# An antibody Fv against YajC

The target was YajC, a bacterial accessory subunit of the Sec translocon. The site was a patch of β-strands and a connecting loop, where hydrophobic side chains sat among charged ones. All structures and binding outcomes here were computed, with each predicted complex judged by its interface, and nothing was measured.

Target sequence: MFKGKRHKEHQAMLSKLAAGDEVVTAGGLLGKVTEVNDSFVTVEIADGVRIKVQRQQISQLVPKGTYKSA

Starting Fv: VH: QVQLLESGGKLVKPGGSLRLSCAASGFTFSDYTMIWIRQAPGKGLEWISYIRSDGIPGIYADSLMGRFTISRDNAKNSLYLQMNSLRTEDTAVYYCARRLKVTLGFIDAEAGLDHWGQGTLVTVSS VL: DIVMTQSPLSLPVTPGEPASISCRSSQSVLFPFGLQLLEWYLQKPGQSPQLLIYLASYRLSGVPDRFSGSGSGTDFTLKISRVEAEDAGVYYCMQGLGFPRTFGGGTKVEIK

A model of the two together, with the target as the first chain:
């Protein structure tokens, strides 16, 4: 079970999320963070479409520029 | 009361330049994506480009790229369209419009152009 | 570009009767979460276009309930349950998925 170390790394990433970060959600959606609050992250997944995602459902950060090139 | 008022349309010669303005009032202009659309006489509607609330423009069609530039000044509640190297096929009524913002549960979507100006006529002719 | 094809091009209608306008896209305008990125506009004679329907089926506030939108993927329909004289004009569909955004060619509704 890899939950302990990966969990701490994941929580550290989540605590640093900020507007402008580019992310992949647990459901596999690529997007750009536009707003972060205590429980939710707002992610632009297309021009003019934003979704509210629970912080825990952000699976990874990706390099800046990935959202536009994808 | 939301109002959009285009200005600057006039007769210009091919190869010329023209700057259109759109004055906005009755809403927080800096919160909205704004769009230019045109309509050639007797023809349908054509999307030109949009500009986000933060001033980042959308992708232009290839035929307009490098000739047309959308911009905004949020302090003046104004939207602009700079048109260079004008051609006769650019003859049209030019409209500015505001993008509707809607909330559907966990989704915030920008969908539809819920307010349009009256349009300003640009005629490109020798 | 996504091509939007409307039919019919012209639609004469007797007041009080229903009208139906078709819009077909060259590729799906379905976005995740079931969002159909399709809009309907009316341009009355001498006026700017006005939004009627967004996201295929949502009526803009203030638009009469005789207007309804339906469809999915590539096939969309605007219906007017009982046409009134003020409904005359050119109806356009527009897709909001592809770049550039594109309008249909229009359907002219005329009151007989």
């Amino acid at each position: 079970m890899f939950k302990g170390k990966r969990h701490k790394e994941h929580q550290a990433m989540l605590s640093k999320l900020a507007a402008g970060d580019e992310v992949v959600t647990a459901g596999g959606l690529l997007g750009k963070v536009t707003e972060v609050n205590d429980s939710f992250v707002t992610v632009e997944i297309a021009d003019g479409v934003r979704i509210k995602v629970q912080r825990q459902q952000i699976s990874q950060l990706v390099p800046k520029g990935t959202y536009k090139s994808a | 009361q939301v109002q959009l008022l285009e200005s600057g349309g006039k007769l210009v010669k091919p190869g010329g330049s023209l700057r259109l303005s759109c004055a906005a009032s009755g809403f927080t202009f800096s919160d909205y994506t704004m769009i230019w659309i045109r309509q050639a006489p007797g023809k349908g509607l054509e999307w030109i480009s949009y500009i986000r609330s933060d001033g980042i423009p959308g992708i232009y069609a290839d035929s307009l790229m490098g000739r047309f530039t959308i911009s905004r000044d949020n302090a003046k509640n104004s939207l602009y369209l700079q048109m260079n190297s004008l051609r006769t096929e650019d003859t049209a009524v030019y409209y500015c419009a505001r993008r509707l913002k809607v909330t559907l549960g966990f989704i915030d979507a920008e969908a539809g152009l819920d307010h349009w100006g009256q349009g300003t006529l640009v005629t490109v002719s020798s | 570009d996504i091509v939007m094809t409307q039919s019919p091009l012209s639609l004469p209608v007797t007041p009080g009767e229903p009208a139906s306008i078709s819009c077909r896209s060259s590729q799906s305008v379905l976005f995740p979460f079931g969002l159909q990125l399709l809009e309907w506009y009316l341009q009355k004679p001498g006026q700017s276009p006005q939004l009627l329907i967004y996201l295929a089926s949502y009526r803009l506030s203030g638009v009469p309930d005789r207007f309804s939108g339906s469809g999915s993927g590539t096939d969309f329909t605007l219906k007017i349950s009982r046409v009134e004289a003020e409904d005359a004009g050119v109806y356009y569909c527009m897709q909001g998925l592809g770049f550039p955004r594109t309008f249909g060619g229009g359907t002219k509704v005329e009151i007989k």

HC and LC mark the antibody's heavy and light chains, each numbered sequentially. Residues without either label belong to YajC.

In the starting model, CDR-H3 ran alongside the target, with HC Phe106, HC Asp108 and HC Glu110 making backbone hydrogen bonds to Lys52, Arg50 and Gly48, respectively. HC Arg52 formed salt bridges with Glu44 and Asp47, and HC Tyr50 hydrogen-bonded to Asp47. From CDR-L1, LC Phe31 and LC Phe33 together covered Leu29, Ile45, Ala46, Val49 and Ile51. Each variant was made from the best design so far, its parent, and compared with it.

## CDR-H3 along the target strand

The first mutation, HC Asp108 to Leu, was favored by the calculation. Aspartate had formed a salt bridge with Lys52. Leucine gave that up, kept the backbone hydrogen bond to Arg50, and lay against both Arg50 and Lys52. Arginine and lysine have long hydrocarbon stems, and covering them may have been worth more than an exposed charge pair. This variant became the parent.

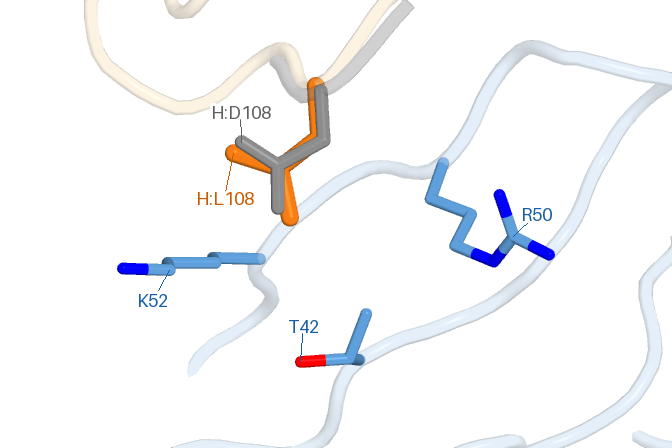
HC Asp108 to Leu beside Thr42, Arg50 and Lys52, with the old side chain in gray, the new in orange and target residues in blue. The close-ups each come from a single predicted structure, whose polar contacts are dashed; a bond that most other predictions lack is treated as absent in the text.

Combining HC Ile107 to Glu with HC Glu110 to Leu was predicted to be severely damaging. The isoleucine had only grazed Val49, Arg50 and Ile51, while the glutamate had rested on Gly48 and hydrogen-bonded to its backbone. The variant could not be placed reliably on the target, and either mutation might have been responsible.

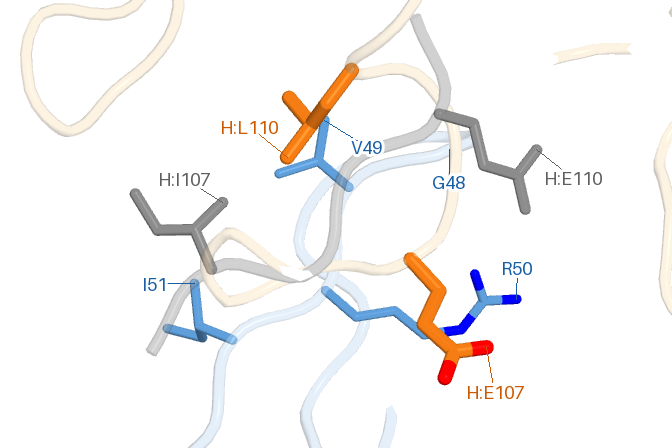
HC Ile107 to Glu and HC Glu110 to Leu, laid onto the parent's pose, with Gly48, Val49, Arg50 and Ile51.

HC Leu108 to Glu was predicted to be tolerated, about level with the parent. Glutamate kept the backbone bond, still lay along Arg50 and added a salt bridge to it. Packing against Lys52 disappeared, as did LC Phe33's contact with Leu29. Gains and losses apparently balanced, and leucine stayed.

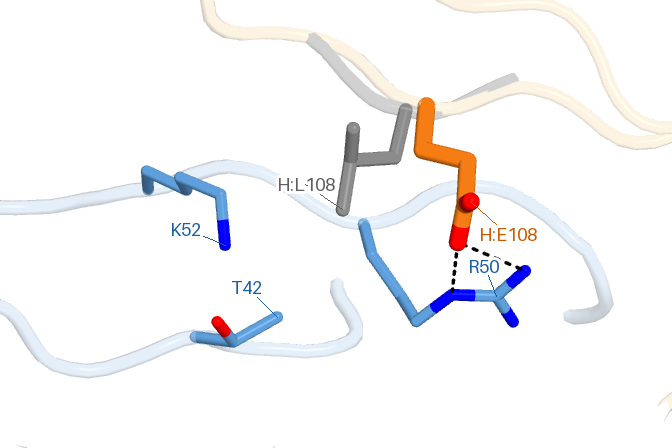
HC Leu108 to Glu near Thr42, Arg50 and Lys52.

## CDR-H2 and the acidic patch

The calculation strongly disfavored HC Arg52 to Tyr. Arginine had paired with both Glu44 and Asp47, and with tyrosine no dependable binding mode emerged. A neutral ring can donate a hydrogen bond but cannot balance neighboring carboxylates, which probably explained the loss.

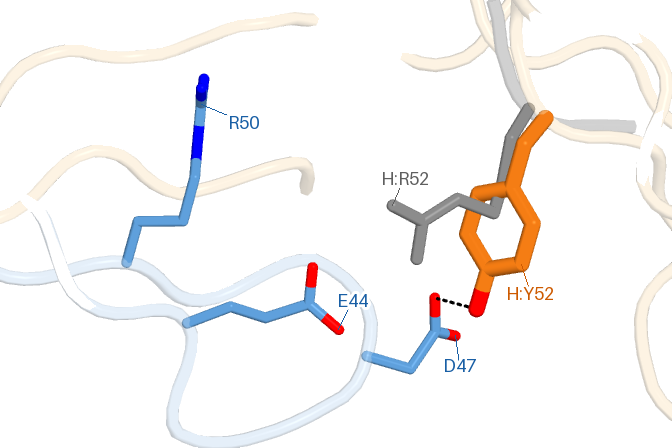
HC Arg52 to Tyr with Glu44, Asp47 and Arg50.

HC Pro57 to Ala, together with HC Leu108 to Glu, made no clear difference to the prediction. Neither proline nor alanine held a lasting contact with the target. Glutamate again traded packing on Lys52 for a salt bridge with Arg50, and HC Tyr50 let go of Asp47. Since glutamate alone had also been neutral, alanine seemed to add little. The parent was retained.

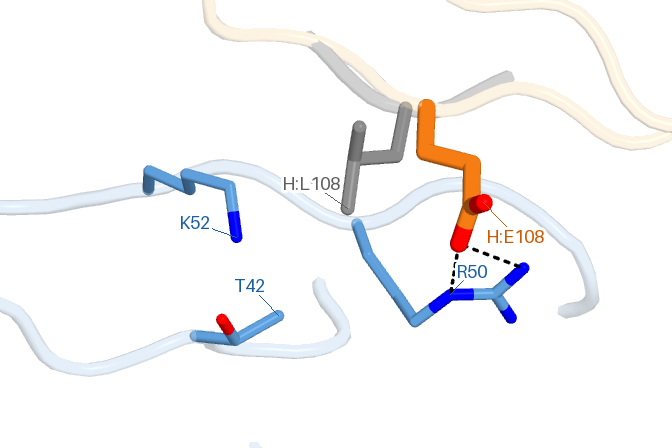
HC Leu108 to Glu, from the paired variant, beside Thr42, Arg50 and Lys52.

## CDR-H3 and the hydrophobic patch

On its own, HC Glu110 to Thr was predicted to be highly damaging. The glutamate had sat against Gly48, and the threonine variant found no convincing pose. Threonine has the same backbone atoms for hydrogen bonding, so the side chain evidently mattered. Glutamate's reach, or its charge near Arg50, may have helped seat the loop, and the leucine tried earlier lacked both.

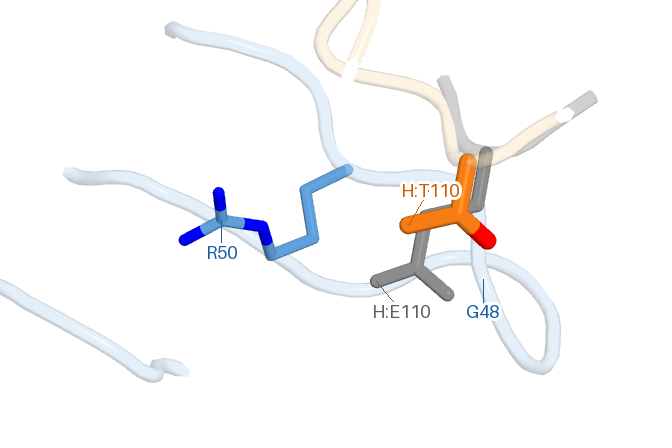
HC Glu110 to Thr next to Gly48 and Arg50.

HC Leu108 to Gly with LC Phe33 to Leu was heavily disfavored. The parent's leucine had covered Arg50 and Lys52, and its phenylalanine had spanned Leu29, Ile45 and Ile51. The variant's placement was uncertain. Both mutations removed nonpolar surface, and glycine could also have loosened the loop, but their effects could not be separated.

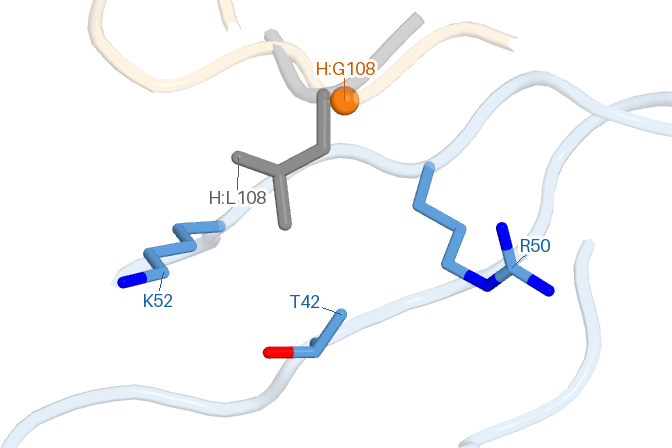
HC Leu108 to Gly, from the paired variant, with Thr42, Arg50 and Lys52.

The pairing of HC Phe106 to Gln and HC Ile107 to Leu was also predicted to do severe damage. Phenylalanine had leaned on Ile51 while its backbone bonded to Lys52, and isoleucine had brushed the same strand. No trustworthy complex was obtained. A polar amide would be a poor partner for Ile51, although the altered branching next door might also have contributed.

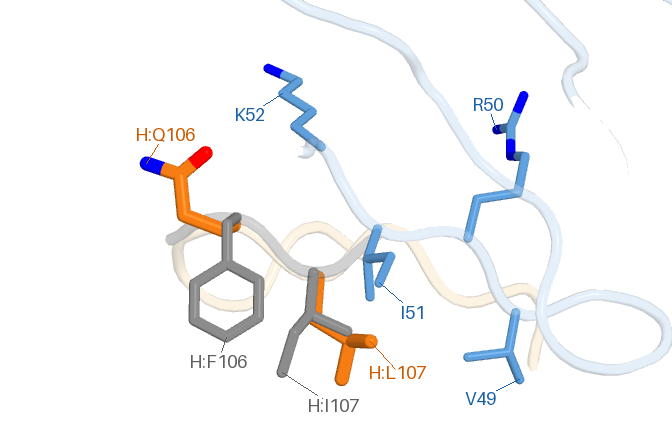
HC Phe106 to Gln and HC Ile107 to Leu along Val49, Arg50, Ile51 and Lys52.

## Across the heavy-chain loops

HC Pro57 to Lys was predicted to be advantageous. Like proline, lysine made no persistent target contact, but the interface shifted elsewhere. LC Phe99 came to rest on Asp47, HC Tyr50 lost its hold on that residue, and HC Asp54 approached the like-charged Glu44. Alanine had brought no apparent gain, so simply removing proline was an unlikely explanation. Positive charge might have suited the acidic patch from a distance, though the contacts did not establish this. The lysine joined HC Leu108 in the new parent.

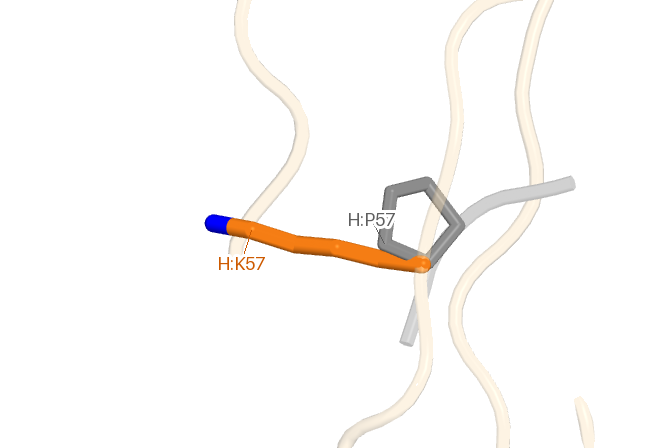
HC Pro57 to Lys, with no target residue close enough to be drawn.

HC Ile107 to Met was strongly disfavored by the calculation. Methionine pressed against Val49 and Ile51, which isoleucine had only skimmed. Meanwhile, HC Leu108 lost its packing on Lys52, and LC Phe33 lost Leu29. The longer side chain may have made its contacts at its neighbors' expense, whereas β-branched isoleucine may have helped keep the loop extended.

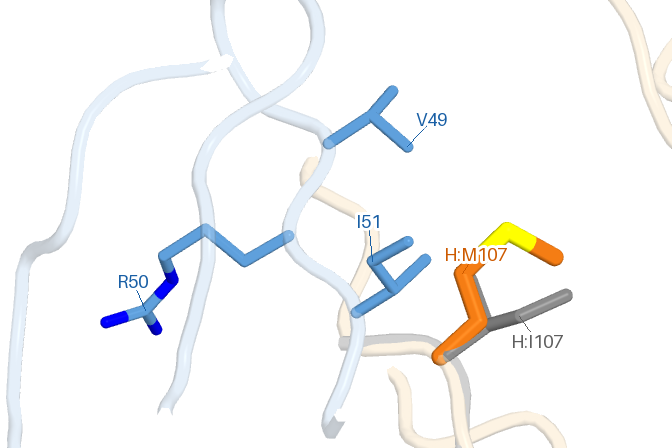
HC Ile107 to Met facing Val49, Arg50 and Ile51.

A large penalty was predicted for HC Arg99 to Lys combined with HC Ile107 to Phe. In the parent, the arginine formed a salt bridge with Asp47, but the variant had no well-defined pose. Lysine kept the charge without arginine's broad hydrogen-bonding head, and phenylalanine added bulk where methionine had already fared poorly. Either could have accounted for the result.

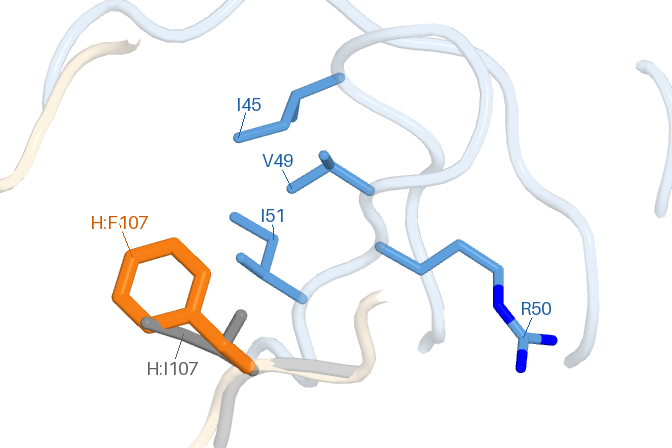
HC Ile107 to Phe, from the paired variant, among Ile45, Val49, Arg50 and Ile51.

HC Phe106 to Ile was disfavored, though less severely. The backbone hydrogen bond to Lys52 survived, but the packing against Ile51 did not. Hydrophobic character alone was apparently insufficient, and the ring probably supplied the necessary reach.

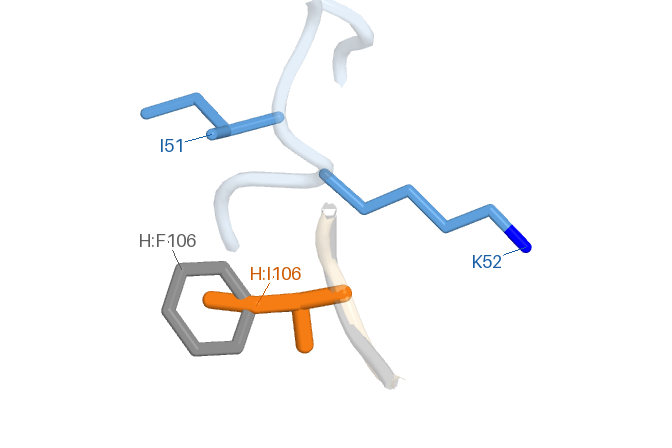
HC Phe106 to Ile beside Ile51 and Lys52.

HC Asp54 to Asn was predicted to be very damaging. Aspartate had sat close to Glu44, a seemingly repulsive arrangement, and asparagine made no steady contact with the target. These contacts did not explain the outcome. The negative charge might have supported the loop or complemented nearby Lys32, but that remained conjecture.

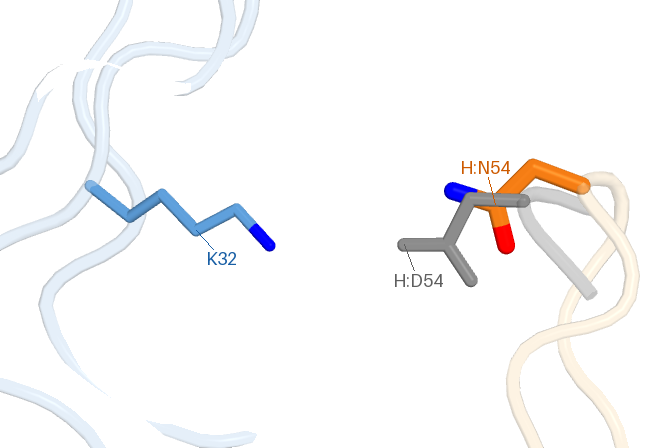
HC Asp54 to Asn near Lys32.

For HC Arg52 to Met, the prediction was again one of severe damage. Arginine had bridged Glu44 and Asp47 despite lying near the positive Lys32, and with methionine the complex could not be modelled with confidence. Tyrosine and methionine differ in shape but both lack charge, suggesting that the salt bridges were what mattered.

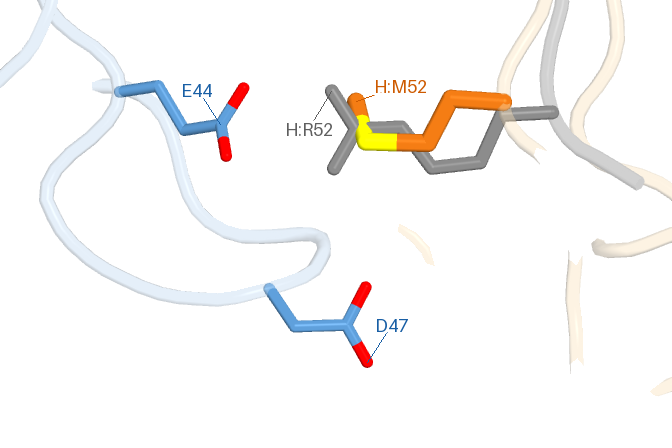
HC Arg52 to Met opposite Glu44 and Asp47.

## CDR-H3 and the light-chain loops

The calculation favored HC Leu100 to Gln together with LC Gln36 to Asn. Neither position engaged the target consistently, before or after, so direct contacts offered no explanation. An effect on the shape of CDR-H3 or CDR-L1 was possible, but neither mutation could be credited alone. Both were carried into the parent.

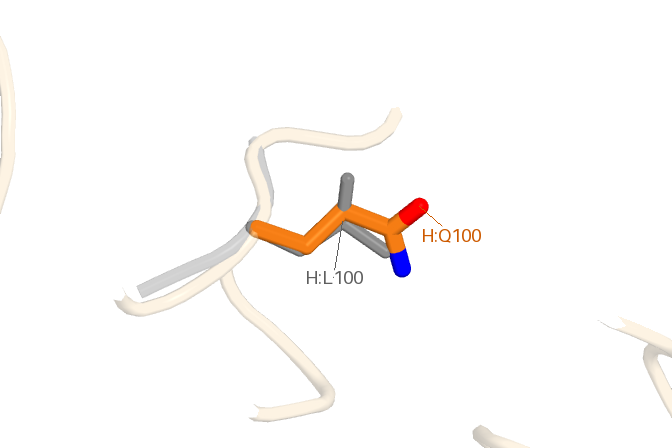
HC Leu100 to Gln, from the paired variant, with no target residue close enough to be drawn.

HC Leu108 to Gln with LC Phe99 to Gln was predicted to be damaging. The heavy-chain glutamine kept the backbone bond to Arg50 but no longer packed against Arg50 or Lys52. The light-chain glutamine only grazed Asp47, where the ring had rested. HC Glu110 gained a salt bridge with Arg50, which evidently did not compensate. Packing was lost at both positions, so the cost could not be assigned to either, and the parent stood.

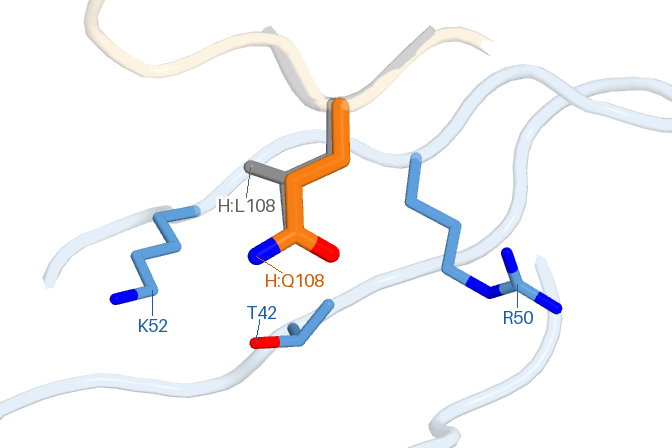
HC Leu108 to Gln, from the paired variant, with Thr42, Arg50 and Lys52.

## The assembled interface

The best design carried HC Asp108 to Leu, HC Pro57 to Lys, HC Leu100 to Gln and LC Gln36 to Asn. It was strongly favored over the starting Fv, and its interface was predicted with confidence. Of the mutated residues, only HC Leu108 made steady contact with YajC.

Final Fv: VH: QVQLLESGGKLVKPGGSLRLSCAASGFTFSDYTMIWIRQAPGKGLEWISYIRSDGIKGIYADSLMGRFTISRDNAKNSLYLQMNSLRTEDTAVYYCARRQKVTLGFILAEAGLDHWGQGTLVTVSS VL: DIVMTQSPLSLPVTPGEPASISCRSSQSVLFPFGLNLLEWYLQKPGQSPQLLIYLASYRLSGVPDRFSGSGSGTDFTLKISRVEAEDAGVYYCMQGLGFPRTFGGGTKVEIK

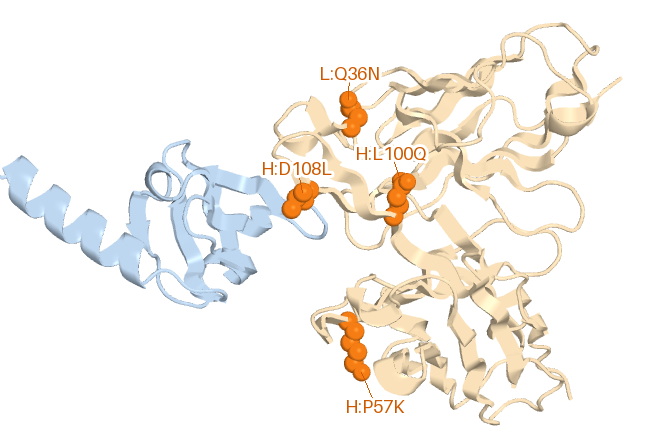
The final complex, with YajC in pale blue, the Fv in pale orange and side chains that differ from the start as orange spheres.

Along the target strand, the predictions favored a CDR-H3 that paired its backbone with Gly48, Arg50 and Lys52. They preferred an aromatic ring at HC 106 to reach Ile51, isoleucine at HC 107 and glutamate at HC 110. At HC 108, leucine and glutamate did about equally well, and both lay along Arg50.

At the acidic patch, the favored arrangement had HC Arg52 bridging Glu44 and Asp47. HC Arg99 and LC Arg101 also paired with Asp47, and LC Phe99 rested against it. The hydrophobic patch remained covered by LC Phe31 and LC Phe33, although none of these supporting residues was tested alone. Away from direct contact, the calculation preferred lysine at HC 57 and the combination of HC Gln100 and LC Asn36.

The predictions argued against neutral replacements for HC Arg52, HC Asp54 or HC Glu110, against a smaller side chain at HC 106, and against a longer one at HC 107. For this target, adding a contact or removing an apparent repulsion was not enough to improve predicted binding.